A phenylalanine stood out from a helix at the centre of this site, offering its flat, nonpolar ring to a binder. It belonged to our target, a DUF1508 domain-containing protein from Pseudomonadota, and the binder facing it was a nanobody of 118 residues. Every structure here was generated by a model, and every effect on binding was predicted from those structures rather than measured.

The target had this sequence: MINGTAQEFSGLFNLPGEGFVAQLRNSTGTVLYDKQGLQFLILQRKESGLETRAAEEALARINTLSVTLAVQPV

The nanobody began as this sequence: EVQLVESGGRLVRTGGSLRLSCAASGSISSAGSIGWFRQAPGKEREVVALIVSSNGSTWHADFVKGRFTISRDNAKNTVYLQMNSLKPEDTAVYYCAALVFGNGPPYWGQGTQVTVSS

Predicted structure:
């Protein structure tokens, strides 16, 4: 796997004014992505023939947490 | 490092056509991919289309397929969005964005306003 091709979903944060952002980590560093950034990343990776599992997992968690917080389940 | 300048947004009539331009600083091939997003008042910014710089692959959202086409001109370091059969619901600020492969969050342009009148 070349640098930048493997990614881990390594964190999720709810930032004031921004909402949920996901932390993805690879061999070159760590990047925070909001929902639109994840959508862009997923499409770029698919069109480049790269794995999207981590980014898709992160986006799904953001979407799930957004619904969960709106309903306020505990 | 990558700077993006959109242009071409204006008022057009329903059924009209418009071409948006996104001029990128430096070589587009180093950006990884260039895409267009749009944001209507009170709505989330949504992805419209993208092009991968290295191989020219394109993707278009279902709501614009057959009407909008993304393309590039490497000699001018520019990406275009050809918008045909425009509808009032296409009214939005259109943003160019670049995602550098393997590095960092997206770069965003300042946006260009497209207004489609009845």
């Amino acid at each position: 796997m070349i640098n930048g091709t493997a990614q881990e979903f390594s964190g999720l944060f709810n930032l004031p004014g921004e909402g949920f952002v996901a932390q993805l980590r690879n061999s070159t560093g760590t990047v925070l992505y909001d929902k639109q950034g994840l959508q862009f990343l997923i499409l770029q990776r698919k069109e480049s023939g790269l794995e999207t599992r981590a980014a898709e997992e992160a986006l799904a968690r953001i979407n799930t947490l957004s619904v969960t917080l709106a309903v306020q389940p505990v | 490092e990558v700077q993006l300048v959109e242009s071409g947004g204006r008022l057009v009539r329903t059924g009209g056509s418009l071409r948006l331009s996104c001029a990128a600083s430096g070589s587009i091939s180093s950006a990884g991919s260039i895409g267009w997003f749009r944001q209507a008042p009170g709505k989330e910014r949504e992805v419209v289309a993208l092009i991968v710089s290295s191989n020219g692959s394109t993707w278009h959202a279902d709501f614009v397929k057959g009407r909008f086409t993304i393309s590039r001109d490497n000699a001018k370091n520019t990406v275009y969005l050809q918008m045909n059969s425009l509808k009032p619901e296409d009214t939005a600020v259109y943003y160019c964005a670049a995602l550098v492969f393997g590095n960092g969050p997206p770069y965003w342009g300042q946006g260009t306003q497209v207004t489609v009148s009845s």

Residues were numbered sequentially along each chain, without an antibody numbering scheme. That made our phenylalanine F40, with L41, L43, Q44 and E47 following along the same helix. Each change was made to the working design, meaning the best one so far, and judged against it.

## Leucine 99 in CDR3

The first design changed L to G at position 99, and the modelled interaction got weaker. The leucine had rested against the target's F40, L41 and Q44, while its backbone made a hydrogen bond to Q44. With glycine, the nanobody could not be placed with confidence. Losing the side chain probably removed nonpolar cover from the helix and loosened the loop, so leucine stayed.

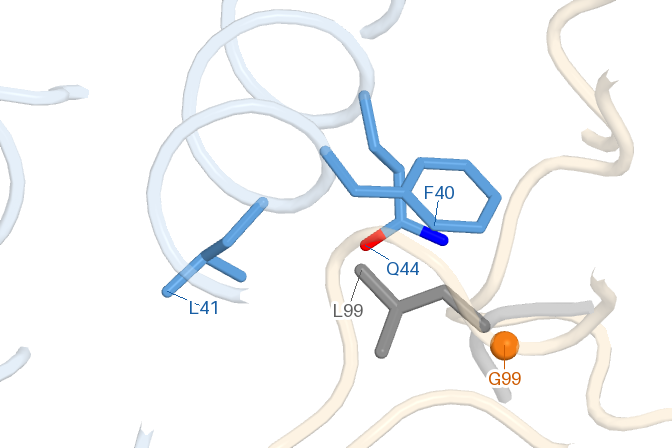
L to G at position 99, laid onto the earlier design's pose, with the old side chain in gray, the new residue in orange and the target's F40, L41 and Q44 in blue. Here and below, any dashes link polar atoms that lie close in one sampled model; the text counts only contacts that most of the models share.

## Serine 57 in CDR2

Changing S to R at position 57 made the modelled interaction stronger. Serine had only grazed the target's E47, whereas arginine lay against that glutamate and formed a salt bridge with it. A long, positively charged side chain apparently suited an acidic neighbour that serine could hardly reach. This became the working design.

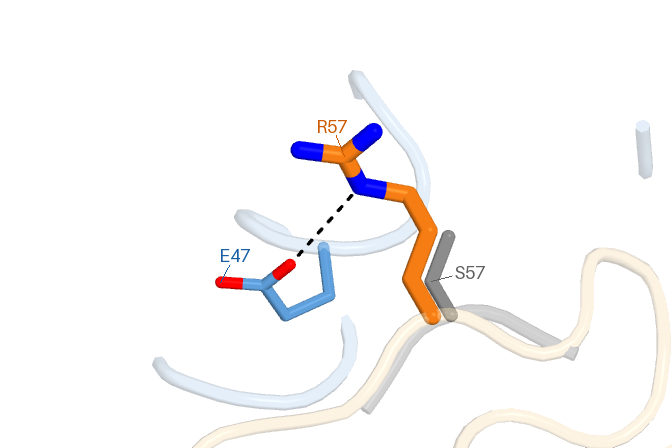
S to R at position 57, shown with the target's E47.

## Asparagine 103 in CDR3

With N to R at position 103, the modelled interaction grew stronger. The asparagine had brushed the target's N26, T28, V31 and Y33, and the arginine brushed only V31, so the local contacts did not explain the gain.

Elsewhere, the binder's S33 gained a backbone hydrogen bond to the target's Q44, its V47 met F40, and its P105 met D34. In exchange, the binder's R45 lost a backbone hydrogen bond to the target's Q36, and its L99 lost both packing and hydrogen bonding with Q44. The benefit may have come from this resettling of the interface. R103 was carried forward with R57.

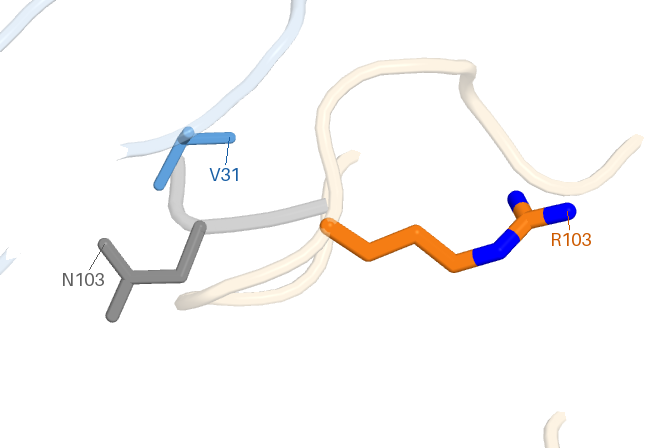
N to R at position 103 near the target's V31, with the old binder laid onto the new pose.

## Serine 33 in CDR1

Next came S to Q at position 33, which left the modelled interaction far weaker. Serine had sat against the target's Q44, hydrogen bonding to it through both side chain and backbone. The glutamine design gave no reliable arrangement of the complex. Glutamine can make hydrogen bonds too, so its extra length was the likelier problem. Serine was kept.

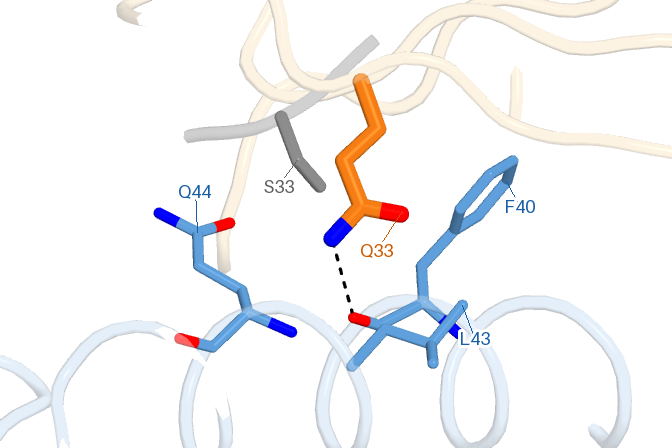
S to Q at position 33, shown with the target's F40, L43 and Q44.

## Valine 52 in CDR2

V to I at position 52 weakened the modelled interaction greatly. Both side chains lay against the target's Q44 and E47. Around them, however, the binder's N55 lost its hydrogen bond to the backbone of E47, and its V47 and P105 came away from the target's F40 and D34, although its P106 gained contact with F40. The added carbon may have nudged a closely fitted surface out of position. The working design retained valine.

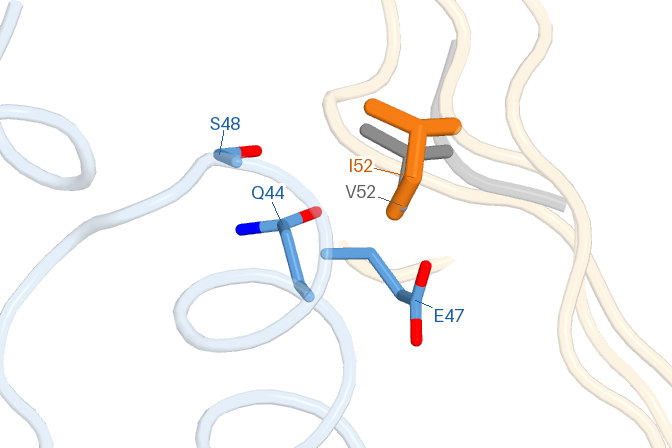
V to I at position 52, beside the target's Q44, E47 and S48.

## Glycine 102 in CDR3

After a change of G to V at position 102, the modelled interaction was much weaker. In the working design this glycine had only skimmed the target's V31, yet with valine no convincing complex emerged. Glycine allows backbone shapes that a branched residue resists, and the loop may have needed one of them. The change was dropped.

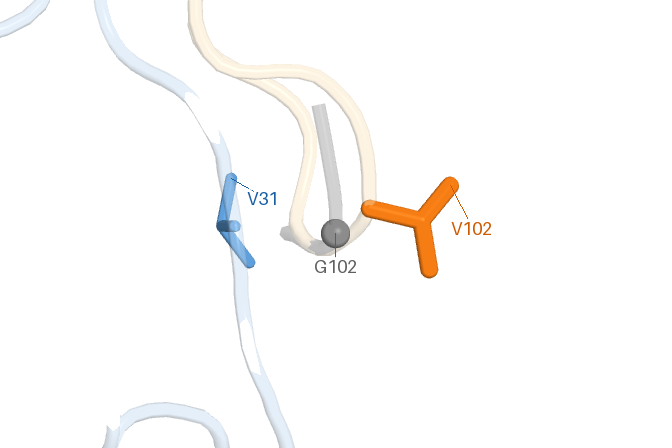
G to V at position 102, shown with the target's V31.

## Alanine 97 in CDR3

The design carrying A to G at position 97 had a far weaker modelled interaction. Alanine's methyl group had pressed against the target's F40, a ring that glycine scarcely reached. The binder's P106 picked up contact with F40, but its V47 lost that contact, its F37 left the target's Q36, and its S33 lost the backbone hydrogen bond to Q44. Even a methyl group seemed to help seat the ring, and alanine remained.

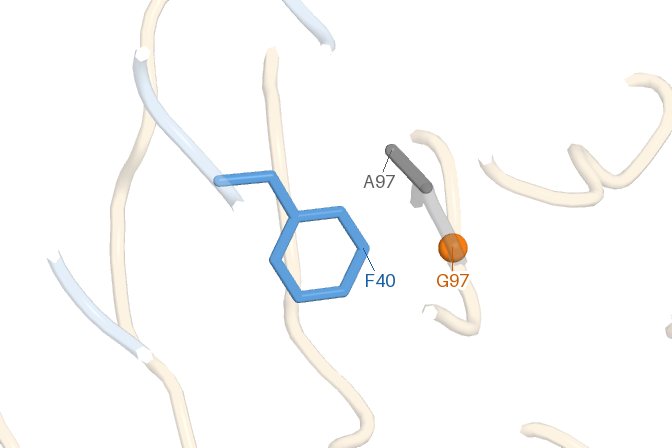
A to G at position 97, next to the target's F40.

## Tryptophan 59 in CDR2

Changing W to L at position 59 sharply weakened the modelled interaction. Tryptophan had stretched across the target's L43 and E47, and with leucine the binder's placement became uncertain. Leucine is also nonpolar, but it presumably could not span a turn of helix as the broad indole ring had. Tryptophan stayed in place.

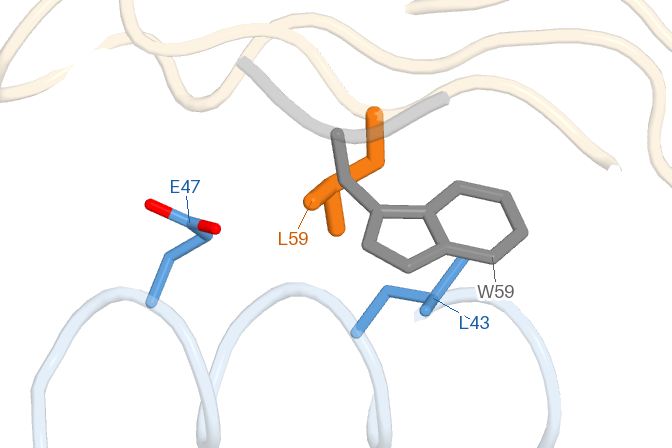
W to L at position 59, shown with the target's L43 and E47.

## Leucine 50 in CDR2

With L to V at position 50 of the binder, the modelled interaction became much weaker. Valine still touched the target's F40 and L43, as leucine had, while the binder's V47 lost contact with F40 and its P106 gained it. Those small shifts hardly accounted for so large an effect. Perhaps the shorter side chain filled the space less snugly. Leucine was retained.

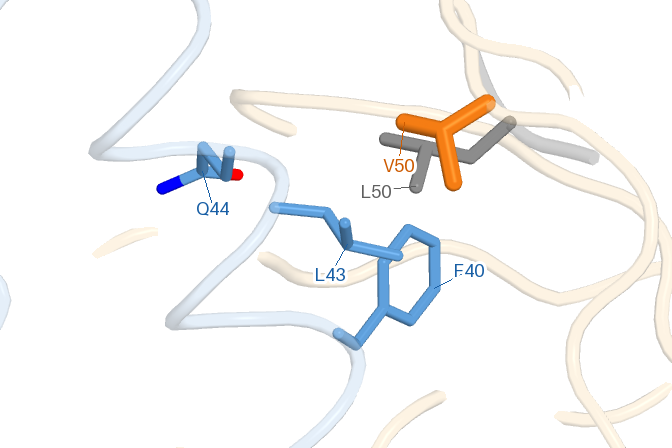
L to V at position 50, beside the target's F40, L43 and Q44.

## Alanine 98 in CDR3

A to L at position 98 produced a far weaker modelled interaction. Alanine had made only glancing contact with the target's F40, and the leucine design had no dependable fit to the target. At the base of CDR3, the extra bulk may have crowded the nanobody's own structure. The working design kept alanine.

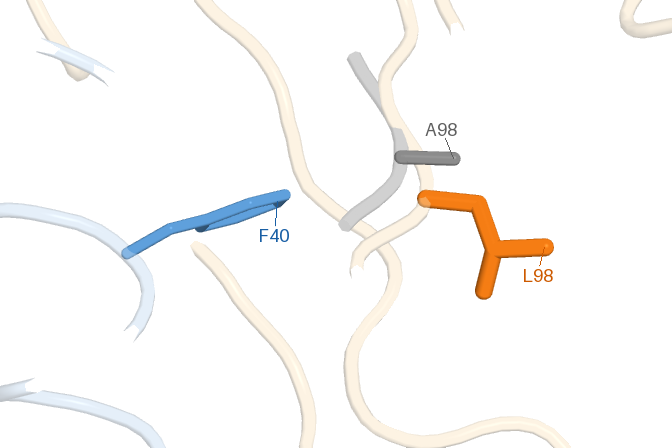
A to L at position 98, shown with the target's F40.

## Arginine 57 in CDR2

When the change was R to G at position 57, the modelled interaction got much weaker. In the working design, arginine still lay along the target's E47, although the salt bridge was no longer evident. Glycine left the complex poorly defined. Arginine had now outperformed both serine and glycine, which suggested that reaching E47 mattered, and it stayed.

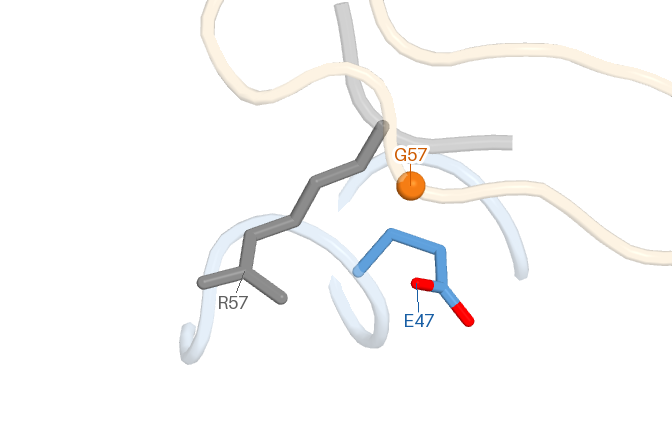
R to G at position 57, next to the target's E47.

## Glycine 104 in CDR3

Changing G to Y at position 104 made the modelled interaction far weaker. Glycine had passed lightly over the target's V31, L32, Y33, D34 and G37. With tyrosine, no trustworthy placement was found. The loop probably ran too close to the target to admit an aromatic ring, or relied on glycine's flexibility. Glycine was kept.

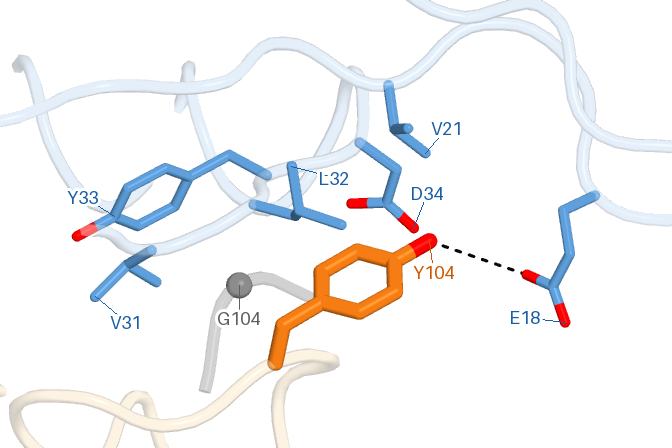
G to Y at position 104, among the target's E18, V21, V31, L32, Y33 and D34.

## Alanine 31 in CDR1

A to I at position 31 strengthened the modelled interaction. Neither residue made lasting contact with the target, so the contacts offered no explanation. An effect on the shape or internal packing of CDR1 was possible, but only a guess. I31 joined R57 and R103 in the working design.

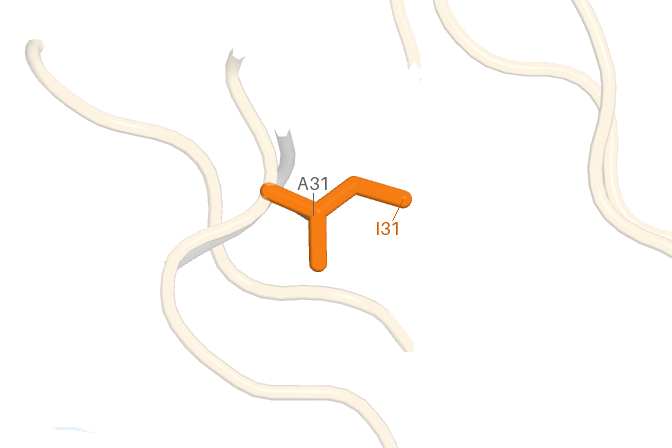
A to I at position 31, with no target residue close enough to be drawn.

## Back to leucine 99

With L to I at position 99, the modelled interaction turned out far weaker. Leucine had been lying against the target's F40 and L41. Isoleucine touched those as well as Y33 and G37, and the binder's F101 reached the target's M1. These added contacts did not explain the loss. Since glycine had also fared worse, leucine's particular shape seemed to matter, and it remained.

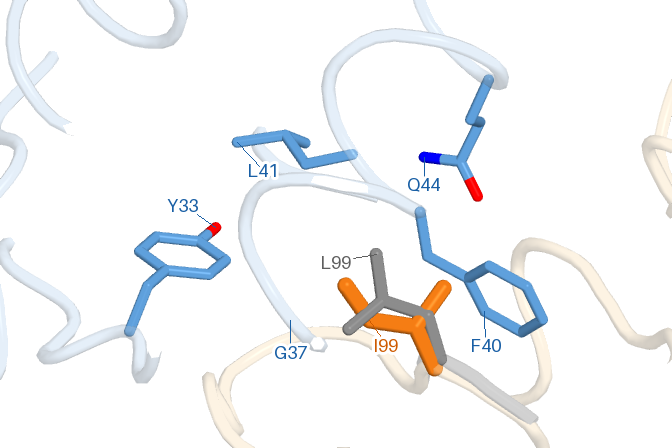
L to I at position 99, shown with the target's Y33, G37, F40, L41 and Q44.

## Back to tryptophan 59

The change of W to V at position 59 gave a much weaker modelled interaction. Where tryptophan had covered the target's L43 and E47, valine yielded no well-defined complex. Together with the leucine result, this suggested that a smaller aliphatic group could not stand in for the large ring. The working design was unchanged.

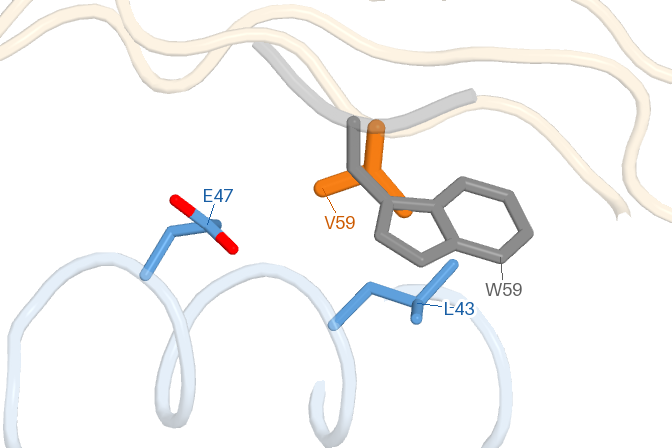
W to V at position 59, beside the target's L43 and E47.

## Back to serine 33

S to T at position 33 greatly weakened the modelled interaction. Serine had been nestled against the target's Q44 and hydrogen bonded to it, but the threonine design could not be positioned reliably. Threonine keeps the hydroxyl and adds only a methyl group. As with glutamine, a lack of room was the likely cause, and serine stayed.

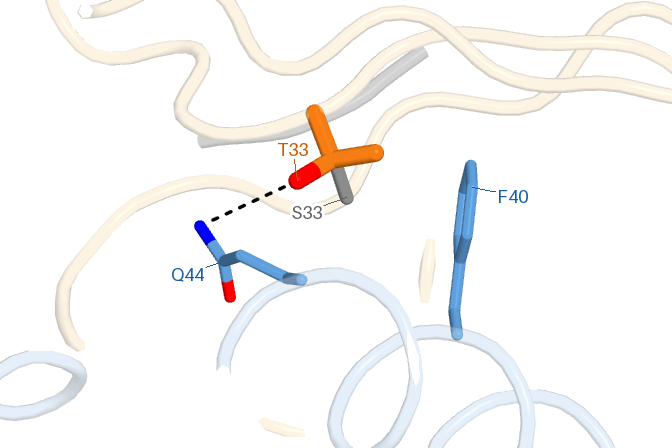
S to T at position 33, shown with the target's F40 and Q44.

## What the predictions favored

The best design overall combined A to I at position 31, S to R at position 57 and N to R at position 103. Its modelled interaction was far stronger than that of the start, and its interface was predicted with moderate confidence.

It had this sequence: EVQLVESGGRLVRTGGSLRLSCAASGSISSIGSIGWFRQAPGKEREVVALIVSSNGRTWHADFVKGRFTISRDNAKNTVYLQMNSLKPEDTAVYYCAALVFGRGPPYWGQGTQVTVSS

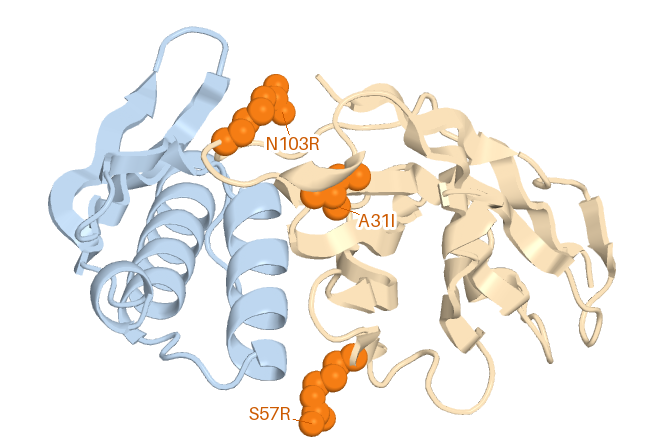
The whole final complex, with the target in pale blue, the binder in pale orange and the side chains that differ from the start as orange spheres.

The predictions favored a closely fitted nonpolar cradle around the target's F40 and its neighbours L41 and L43, built from the binder's F37, V47, L50, A97 and L99. Further along the helix, they favored a small serine at binder position 33 to hydrogen bond with the target's Q44, valine at 52 against Q44 and E47, a broad tryptophan at 59 across L43 and E47, and a long, positive arginine at 57 beside E47. The binder's E44 also formed a salt bridge with the target's K35, although no change tested it. Isoleucine at 31 and arginine at 103 were preferred despite having little or no contact with the target.

The changes to avoid, by these predictions, were trimming the binder's side chains at 50, 57, 59, 97 or 99, enlarging those at 33, 52 or 98, and putting bulk in place of the glycines at 102 and 104. Even close chemical relatives, such as isoleucine for leucine at 99 or threonine for serine at 33, fared far worse, so this helix appeared to want a precise shape as much as a suitable chemistry.